At the very end of the target chain, just past a helix, sat a phenylalanine, its ring lying against the framework and CDR3 of our starting nanobody. The target was a DUF4168 domain-containing protein from an unclassified Sphingomonas. Every structure here was modeled, and every effect on binding was an estimate that no experiment has tested.

The target sequence was: MAMTKCLIGPAAAFSAVVWPAAIPAQDAPLNPSYSQRDIHQYASALFEILAVRRVADGRLKAAPAAERPLIQRQAQTAMTTILAKHGLDEASFNRITAEVQRRPALRRDVRQQVMREGVGF

The starting nanobody was: QVQLVESGGGLVQAGGSLRLSCAASGRTSDIFFTGWFRQAPGKEREFVAAINPDGGWTYYADSVKGRFTISRDNAKNTVYLQMNSLKPEDTAVYYCAAKVFTSRGGRTTFKDYWGQGTQVTVSS

Co-folded model of the target and the binder:
Amino acid sequence: MAMTKCLIGPAAAFSAVVWPAAIPAQDAPLNPSYSQRDIHQYASALFEILAVRRVADGRLKAAPAAERPLIQRQAQTAMTTILAKHGLDEASFNRITAEVQRRPALRRDVRQQVMREGVGF
Amino acid sequence: QVQLVESGGGLVQAGGSLRLSCAASGRTSDIFFTGWFRQAPGKEREFVAAINPDGGWTYYADSVKGRFTISRDNAKNTVYLQMNSLKPEDTAVYYCAAKVFTSRGGRTTFKDYWGQGTQVTVSS
């Protein structure tokens, strides 16, 4: 995918967290419960990852084609470092991301925690 | 460097409305979150509302939920706080704040910028 290739590439280990504003609730089998600590851990990493992605997207739009692979590599390294800082890795982060995308209540809880990170002035 | 300038404060009767503006200048593309805070005399500064750069995520203090609406105009680099059904307890200096990300040596950190504040006074 051209858009994903500009940032992380088509097989991005981190889900590009695009939470549709209006995903219909789905009846799905119950899945692992997440504690407030799990939500906080994931949301803290997500907050920083969103910032890295915003910066990288802006740089890619302005960059000559020859510079884009370096920008993408720098963003990938930054995101990997952020995950390690929060006790996560790509597999665990992407697994939680998939659950967040499936479960509206979990998605709401994570969004609220991300906004709390942002207001921690 | 980012500069934030609030405007739109004033005196209003209870039940009235005001719209505050927070105009950002400087390296505004690095702004990640913008929020409104308020401080009444003798009280600690408290959170009011926040919005992310894309405008899709908003967050409100319980005391203003349903009465205040935060929004943004990206073309003008301006964030608004629409305050409806104002009460005397909303009287405070209102501050705009922005969380700006920076990258130094491959590390991403955040720095907070604050405006000078604008007075809102709600009379009985």

Numbering runs sequentially along each chain, without an antibody scheme, so that phenylalanine was target Phe121. The nanobody also covered two helical stretches of the target, one around Phe47, Ala51 and Arg54, the other around Met115 and Val119. Each step began from the best design so far, which I'll call the template.

We began in CDR3 with Ala97Val, Lys99His and Asp112Trp, and the result was a far poorer predicted binder. All three original residues had rested against target Phe121. The variant could not be placed reliably, so we had no new contacts to read. Crowding around that ring was a plausible cause, but no single edit could be blamed.

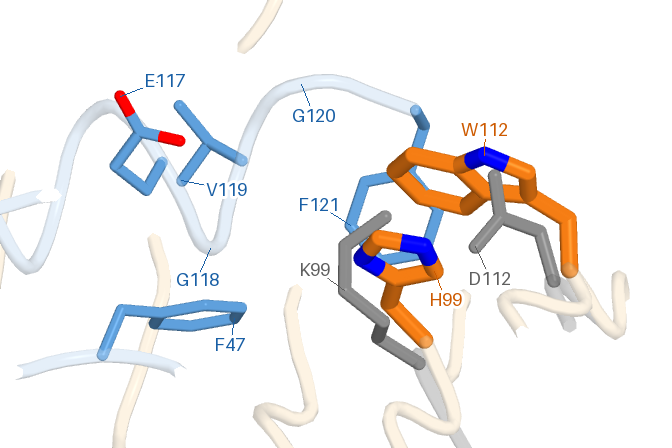
Lys99His and Asp112Trp are laid onto the earlier pose near target Phe47, Gly118 and Phe121, with old side chains gray, new ones orange and the target blue. These views use one predicted model apiece and draw its polar contacts as dashes; some don't hold up in repeat predictions, and the text doesn't count them.

Next came Ile51Val in CDR2 and Ala98Ile in CDR3, which left predicted binding about the same. Before and after, these positions only grazed target Met115 and Phe121, respectively, which may explain their tolerance. Binder Trp57 lost its contact with target Leu50, and the template stayed as it was.

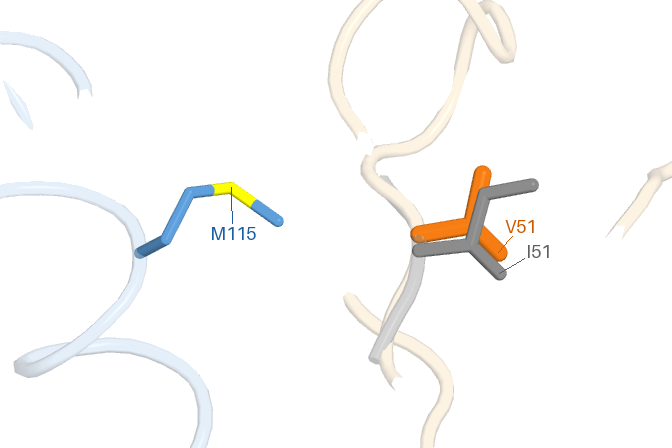
Ile51Val is shown beside target Met115.

The single CDR2 edit Trp57Tyr was disfavored by the calculation. Tryptophan had spread across target Trp19, Leu50, Arg111, Val114 and Met115, whereas tyrosine reached only Arg111 and Met115. The smaller ring apparently could not cover this broad, largely nonpolar patch, and Trp57 was retained.

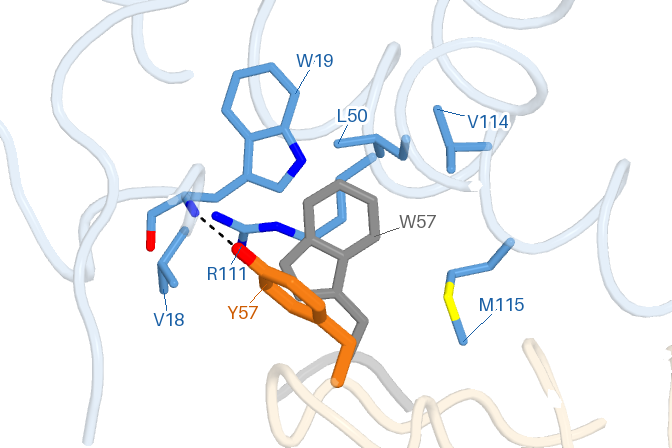
Trp57Tyr is shown among target Trp19, Leu50, Arg111, Val114 and Met115.

For Ala98Asp, the predicted effect was negative. Alanine had brushed target Phe121, but aspartate made no lasting contact, and neighboring binder Lys99 came away from target Phe47. Since the bulkier isoleucine had been tolerated here, charge seemed a likelier problem than size. The edit was dropped.

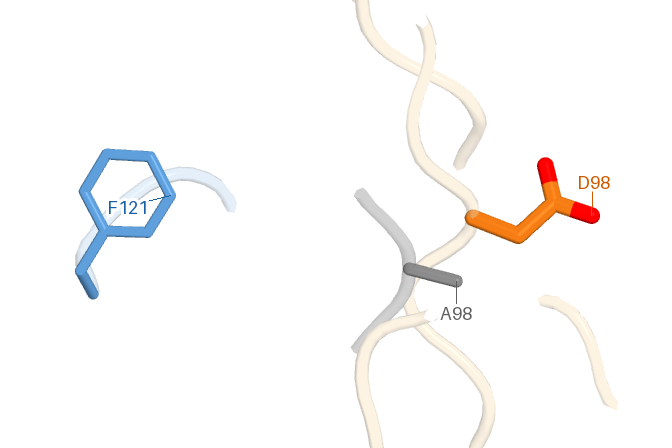
Ala98Asp is shown near target Phe121.

The following step combined Ser29Asp in CDR1 with Ser103Leu and Asp112Asn in CDR3, and the variant was predicted to bind better. Serine 103 of the binder had only skimmed target Arg59, while leucine hydrogen-bonded to it through the backbone, perhaps because the loop settled differently. Binder position 29 still grazed target Arg54, and position 112 still lay against Phe121, now without a charge. The credit could not be divided, and all three edits entered the template.

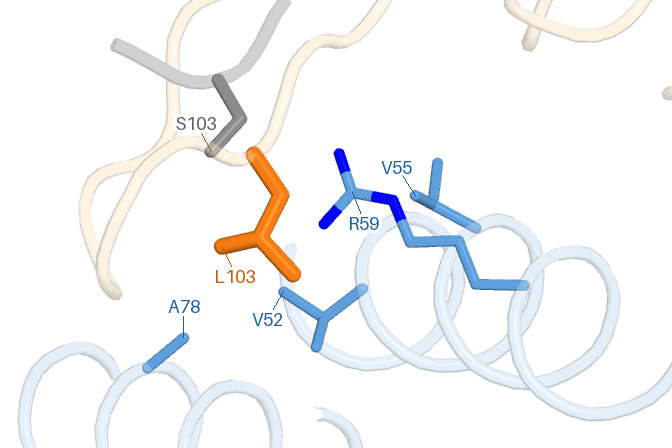
Ser103Leu is shown with target Val52, Val55, Arg59 and Ala78.

Ile31Phe, Pro53Lys and Lys99Arg, one edit in each CDR, were strongly disfavored and discarded. Binder Ile31 had held target Arg54 by a backbone hydrogen bond, and Pro53 had leaned on it, but neither replacement kept a stable contact. Lysine may have been repelled by that arginine. Meanwhile, binder Arg99 stayed on target Phe121 but left Phe47 and Gly118, and its hydrogen bond moved from the backbone of Gly120 to that of Glu117. Any of these changes could have mattered.

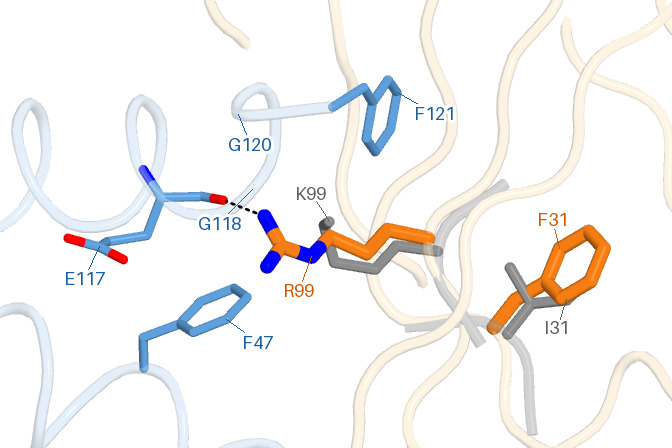
Lys99Arg and Ile31Phe are shown with target Phe47, Glu117, Gly118, Gly120 and Phe121.

With Gly55Glu in CDR2, the prediction hardly moved. Glycine had made no consistent contact, and glutamate formed a salt bridge to target Arg53. Binder Asp54 also paired with target Arg54, and binder Asn52 met target Met115, while Pro53 slipped off Arg54. The contacts did not explain why these gains brought no benefit, and the template was unchanged.

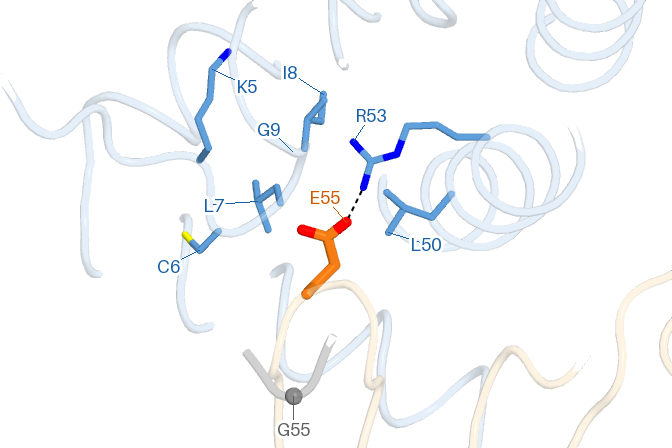
Gly55Glu is shown near target Leu50, Arg53 and Lys5 through Gly9, with the old binder laid onto the new pose.

Asp29Tyr came out roughly level by the score. Where aspartate had grazed target Arg54, tyrosine lay against it and added hydrogen bonding. Aromatic rings often suit arginine, but a fuller set of contacts did not translate into an advantage, and Asp29 stayed.

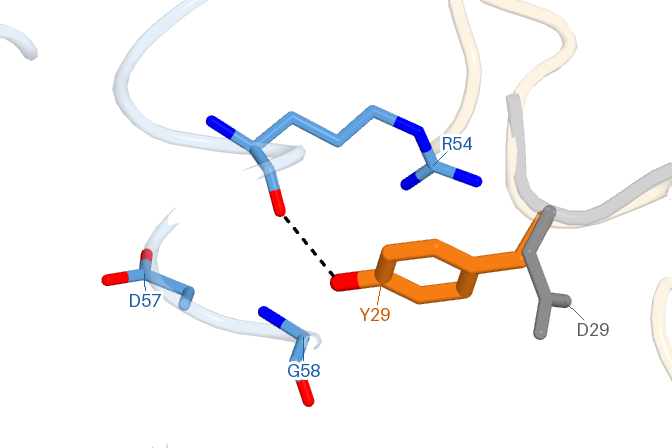
Asp29Tyr is shown beside target Arg54, Asp57 and Gly58.

Then came Asp29Glu, Ile51Trp and Phe101Val, with an essentially neutral predicted effect. The first two positions remained marginal to the interface. In CDR3, valine kept phenylalanine's contacts with target Ala51 and Val55 but lost Val52, which binder Thr108 picked up. That exchange may have compensated for the smaller side chain. None of these edits was kept.

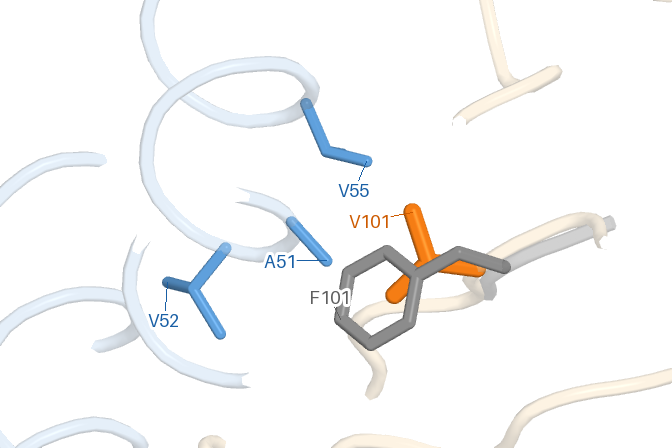
Phe101Val is shown against target Ala51, Val52 and Val55.

Phe32His and Phe33Met in CDR1, together with Pro53Trp in CDR2, gave a better predicted binder and a new template. Histidine kept target Phe47 and Ala51 but gave up Leu50 and Arg54. Methionine retained target Met115 and Gly118, and tryptophan took proline's place against Arg54. A broad indole can stack on arginine, and flexible methionine can mold to an uneven surface, but the contacts did not reveal which edit helped.

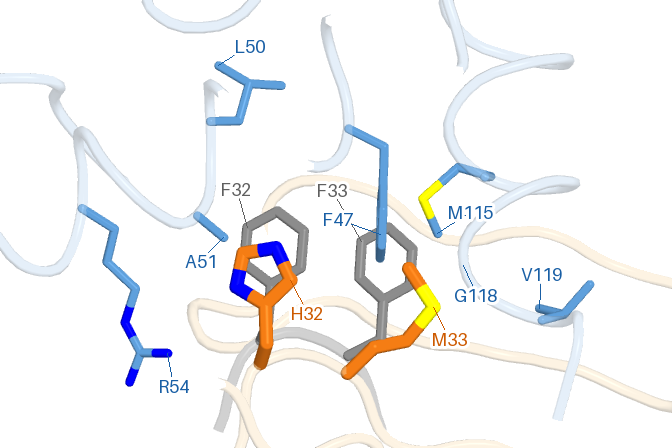
Phe33Met and Phe32His are shown with target Phe47, Leu50, Ala51, Arg54, Met115 and Gly118.

On its own, Asn52Leu in CDR2 was favored by the calculation. Asparagine had scarcely reached target Met115, whereas leucine nestled against it. Nearby, binder His32 gained contact with target Leu50 and a hydrogen bond to the backbone of target Phe47, and binder Met33 reached Val119. A nonpolar side chain of similar size probably matched the methionine better and helped its neighbors settle. Leucine joined the template.

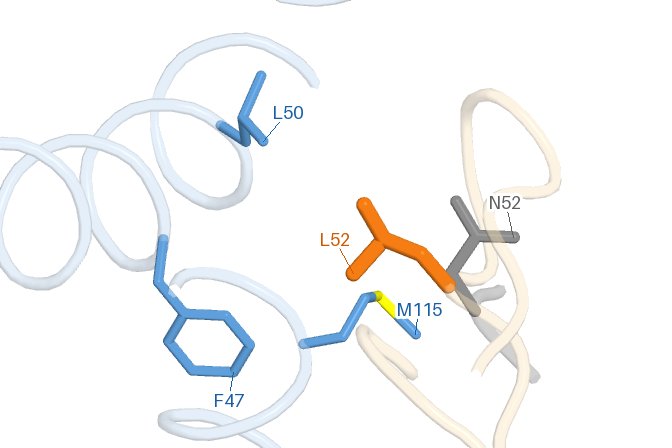
Asn52Leu is shown with target Phe47, Leu50 and Met115.

In the same loop, Asp54Ser with Gly55Glu proved superior by the score, and both were carried forward. Serine stayed against target Arg54, while glutamate, unlike glycine, rested on target Leu50, presumably through its methylene groups. Target Phe47 exchanged its contact with binder Met33 for one with Leu52. Gly55Glu alone had been neutral, but on a different template, so we could not simply credit the serine.

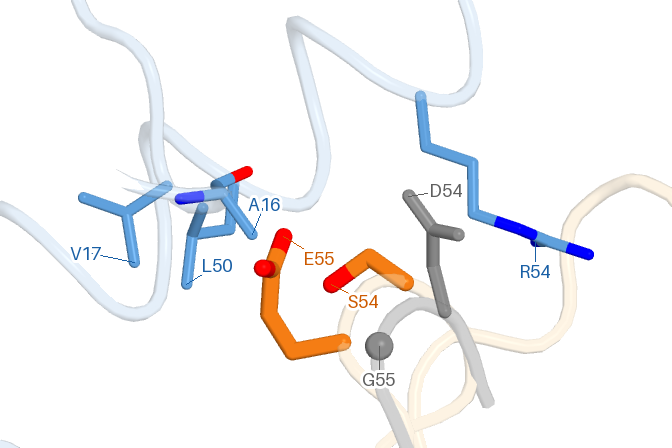
Gly55Glu and Asp54Ser are shown near target Ala16, Val17, Leu50 and Arg54.

Ile31Thr, Met33Leu and Phe101Gly made little difference to predicted binding. Threonine preserved the backbone hydrogen bond to target Arg54, leucine lost target Met115, and glycine gave up nearly all of phenylalanine's packing. New contacts from binder Asp30, Leu103 and Gly106 to target Val55, Ala75 and Ala78, respectively, may have offset these and other losses. The template stood.

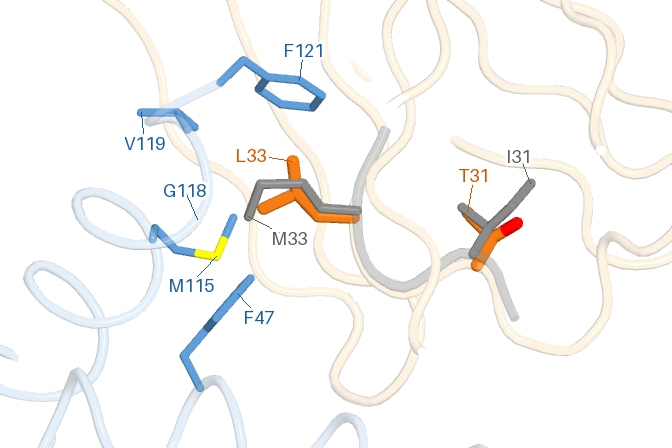
Met33Leu and Ile31Thr are shown with target Phe47, Met115, Gly118, Val119 and Phe121.

The variant carrying Trp53Pro and Phe101Glu was predicted to bind worse and was set aside. Proline no longer reached target Arg54, and binder Ile31 lost its hydrogen bond there. Glutamate formed a salt bridge to Arg54 but abandoned target Val52 and Val55. The new ion pair apparently did not repay the losses, although either edit could have been responsible.

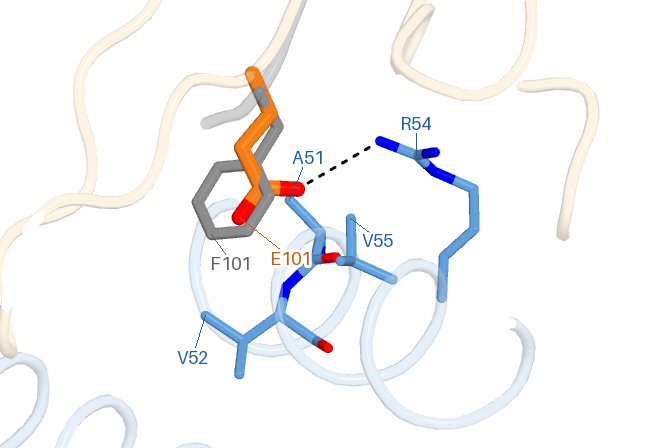
Phe101Glu is shown with target Ala51, Val52, Arg54 and Val55.

Thr28Tyr, Gly35Leu and Ala98Val were neither favored nor disfavored by the calculation. Binder position 28 stayed clear of the target, and position 98 lost its faint contact. Leu35 in CDR1 now pressed on target Val119 and Phe121, but binder Met33 lost those same partners, so one side chain seemed merely to replace another. We kept the template.

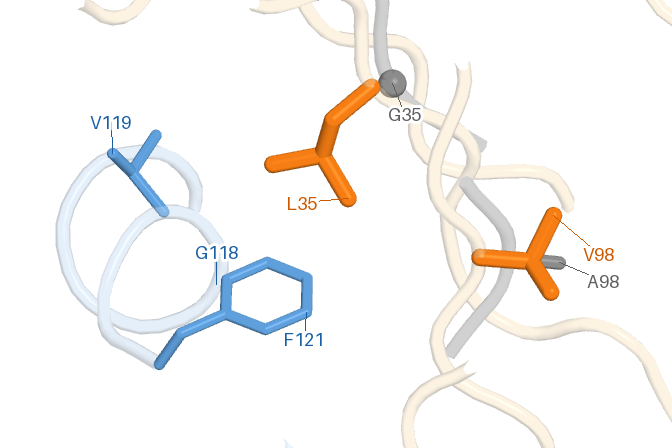
Gly35Leu and Ala98Val are shown near target Gly118, Val119 and Phe121.

For Asp29Asn, Leu52Tyr and Leu103Tyr, the predicted effect was strongly negative. Asparagine kept the backbone bond to target Arg54. Binder Tyr52 added target Val114, and Tyr103 extended onto target Val52, Gln74, Ala75 and Ala78. Elsewhere, though, binder Met33 left target Phe121, Phe101 left Val55, and Tyr59 lost its hydrogen bond to Arg116. The larger rings may have won their contacts by disturbing the surrounding fit, and the edits were rejected.

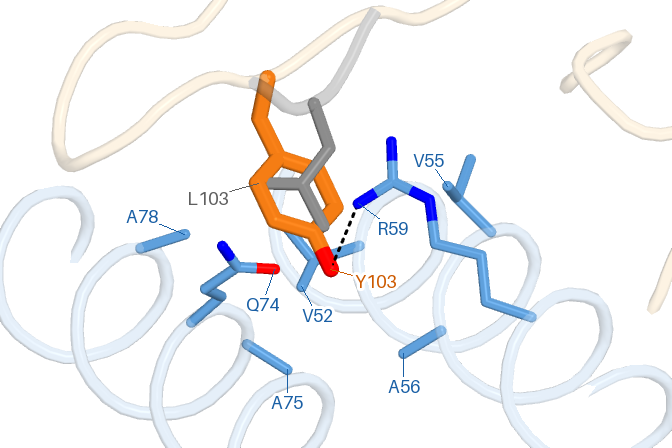
Leu103Tyr is shown among target Val52, Val55, Arg59, Gln74, Ala75 and Ala78.

Pairing Leu52Arg with Leu103Ile produced a design far inferior by the score. Arginine traded target Phe47 for Val114, bringing a charge into nonpolar surroundings. Isoleucine touched target Val52 and Val55 but lacked the backbone bond to Arg59, perhaps because branching near the backbone constrained the loop. Binder Met33 also lost target Val119 and Phe121. The two edits' effects could not be separated, and neither was kept.

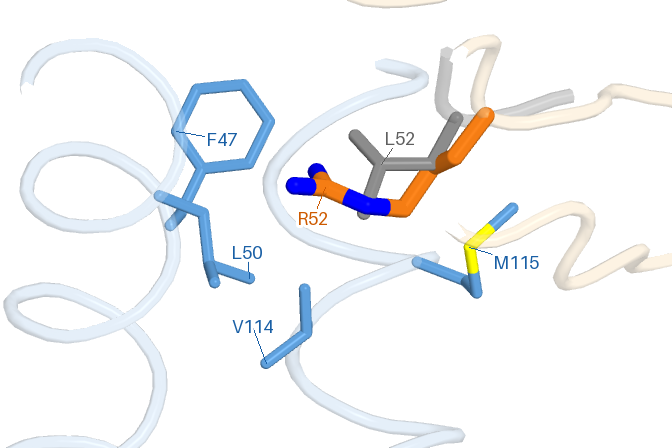
Leu52Arg is shown with target Phe47, Leu50, Val114 and Met115.

The best design overall therefore carried Ser29Asp, Phe32His, Phe33Met, Asn52Leu, Pro53Trp, Asp54Ser, Gly55Glu, Ser103Leu and Asp112Asn. It was a far better predicted binder than the start, with a confidently modeled interface.

Its sequence was: QVQLVESGGGLVQAGGSLRLSCAASGRTDDIHMTGWFRQAPGKEREFVAAILWSEGWTYYADSVKGRFTISRDNAKNTVYLQMNSLKPEDTAVYYCAAKVFTLRGGRTTFKNYWGQGTQVTVSS

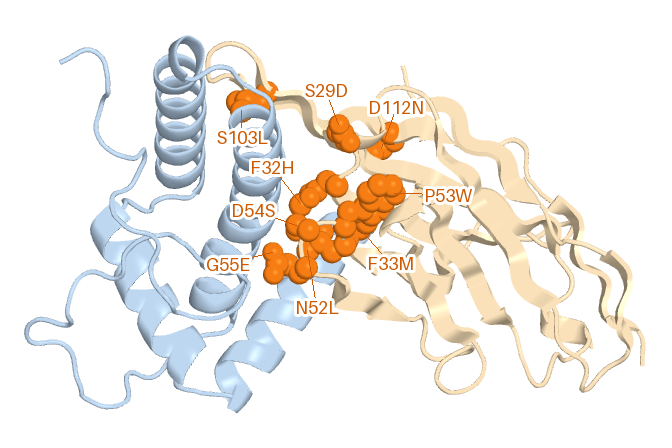
The whole final complex is shown with the target pale blue, the binder pale orange and the side chains that differ from the start as orange spheres.

So what did this target want? Around its Met115, the predictions favored nonpolar cover, with tryptophan at binder position 57 and leucine at 52, each supported by a single edit, alongside Met33 and Tyr59. Around target Phe121, they favored designs keeping binder Phe37, Ala97, Lys99 and Trp114, with a compact polar residue at 112.

On the other helix, the favored designs set binder His32 and Phe110 against target Phe47 and Ala51. They met target Arg54 with an aromatic ring at binder position 53 and backbone hydrogen bonds from 29 and 31, with Ser54 and Glu55 close by, and met target Arg59 with the backbone of Leu103. The edits there came in groups, so individual preferences were less certain, and binder position 101 tolerated smaller, uncharged residues in combination.

The predictions argued against a charge at binder position 98 or a smaller ring at 57. More tentatively, they disfavored replacing Lys99, putting bulky or charged residues at 52, and placing a charge at 53 or 101. Extra contacts and salt bridges were no reliable guide, especially when they displaced packing that was already there.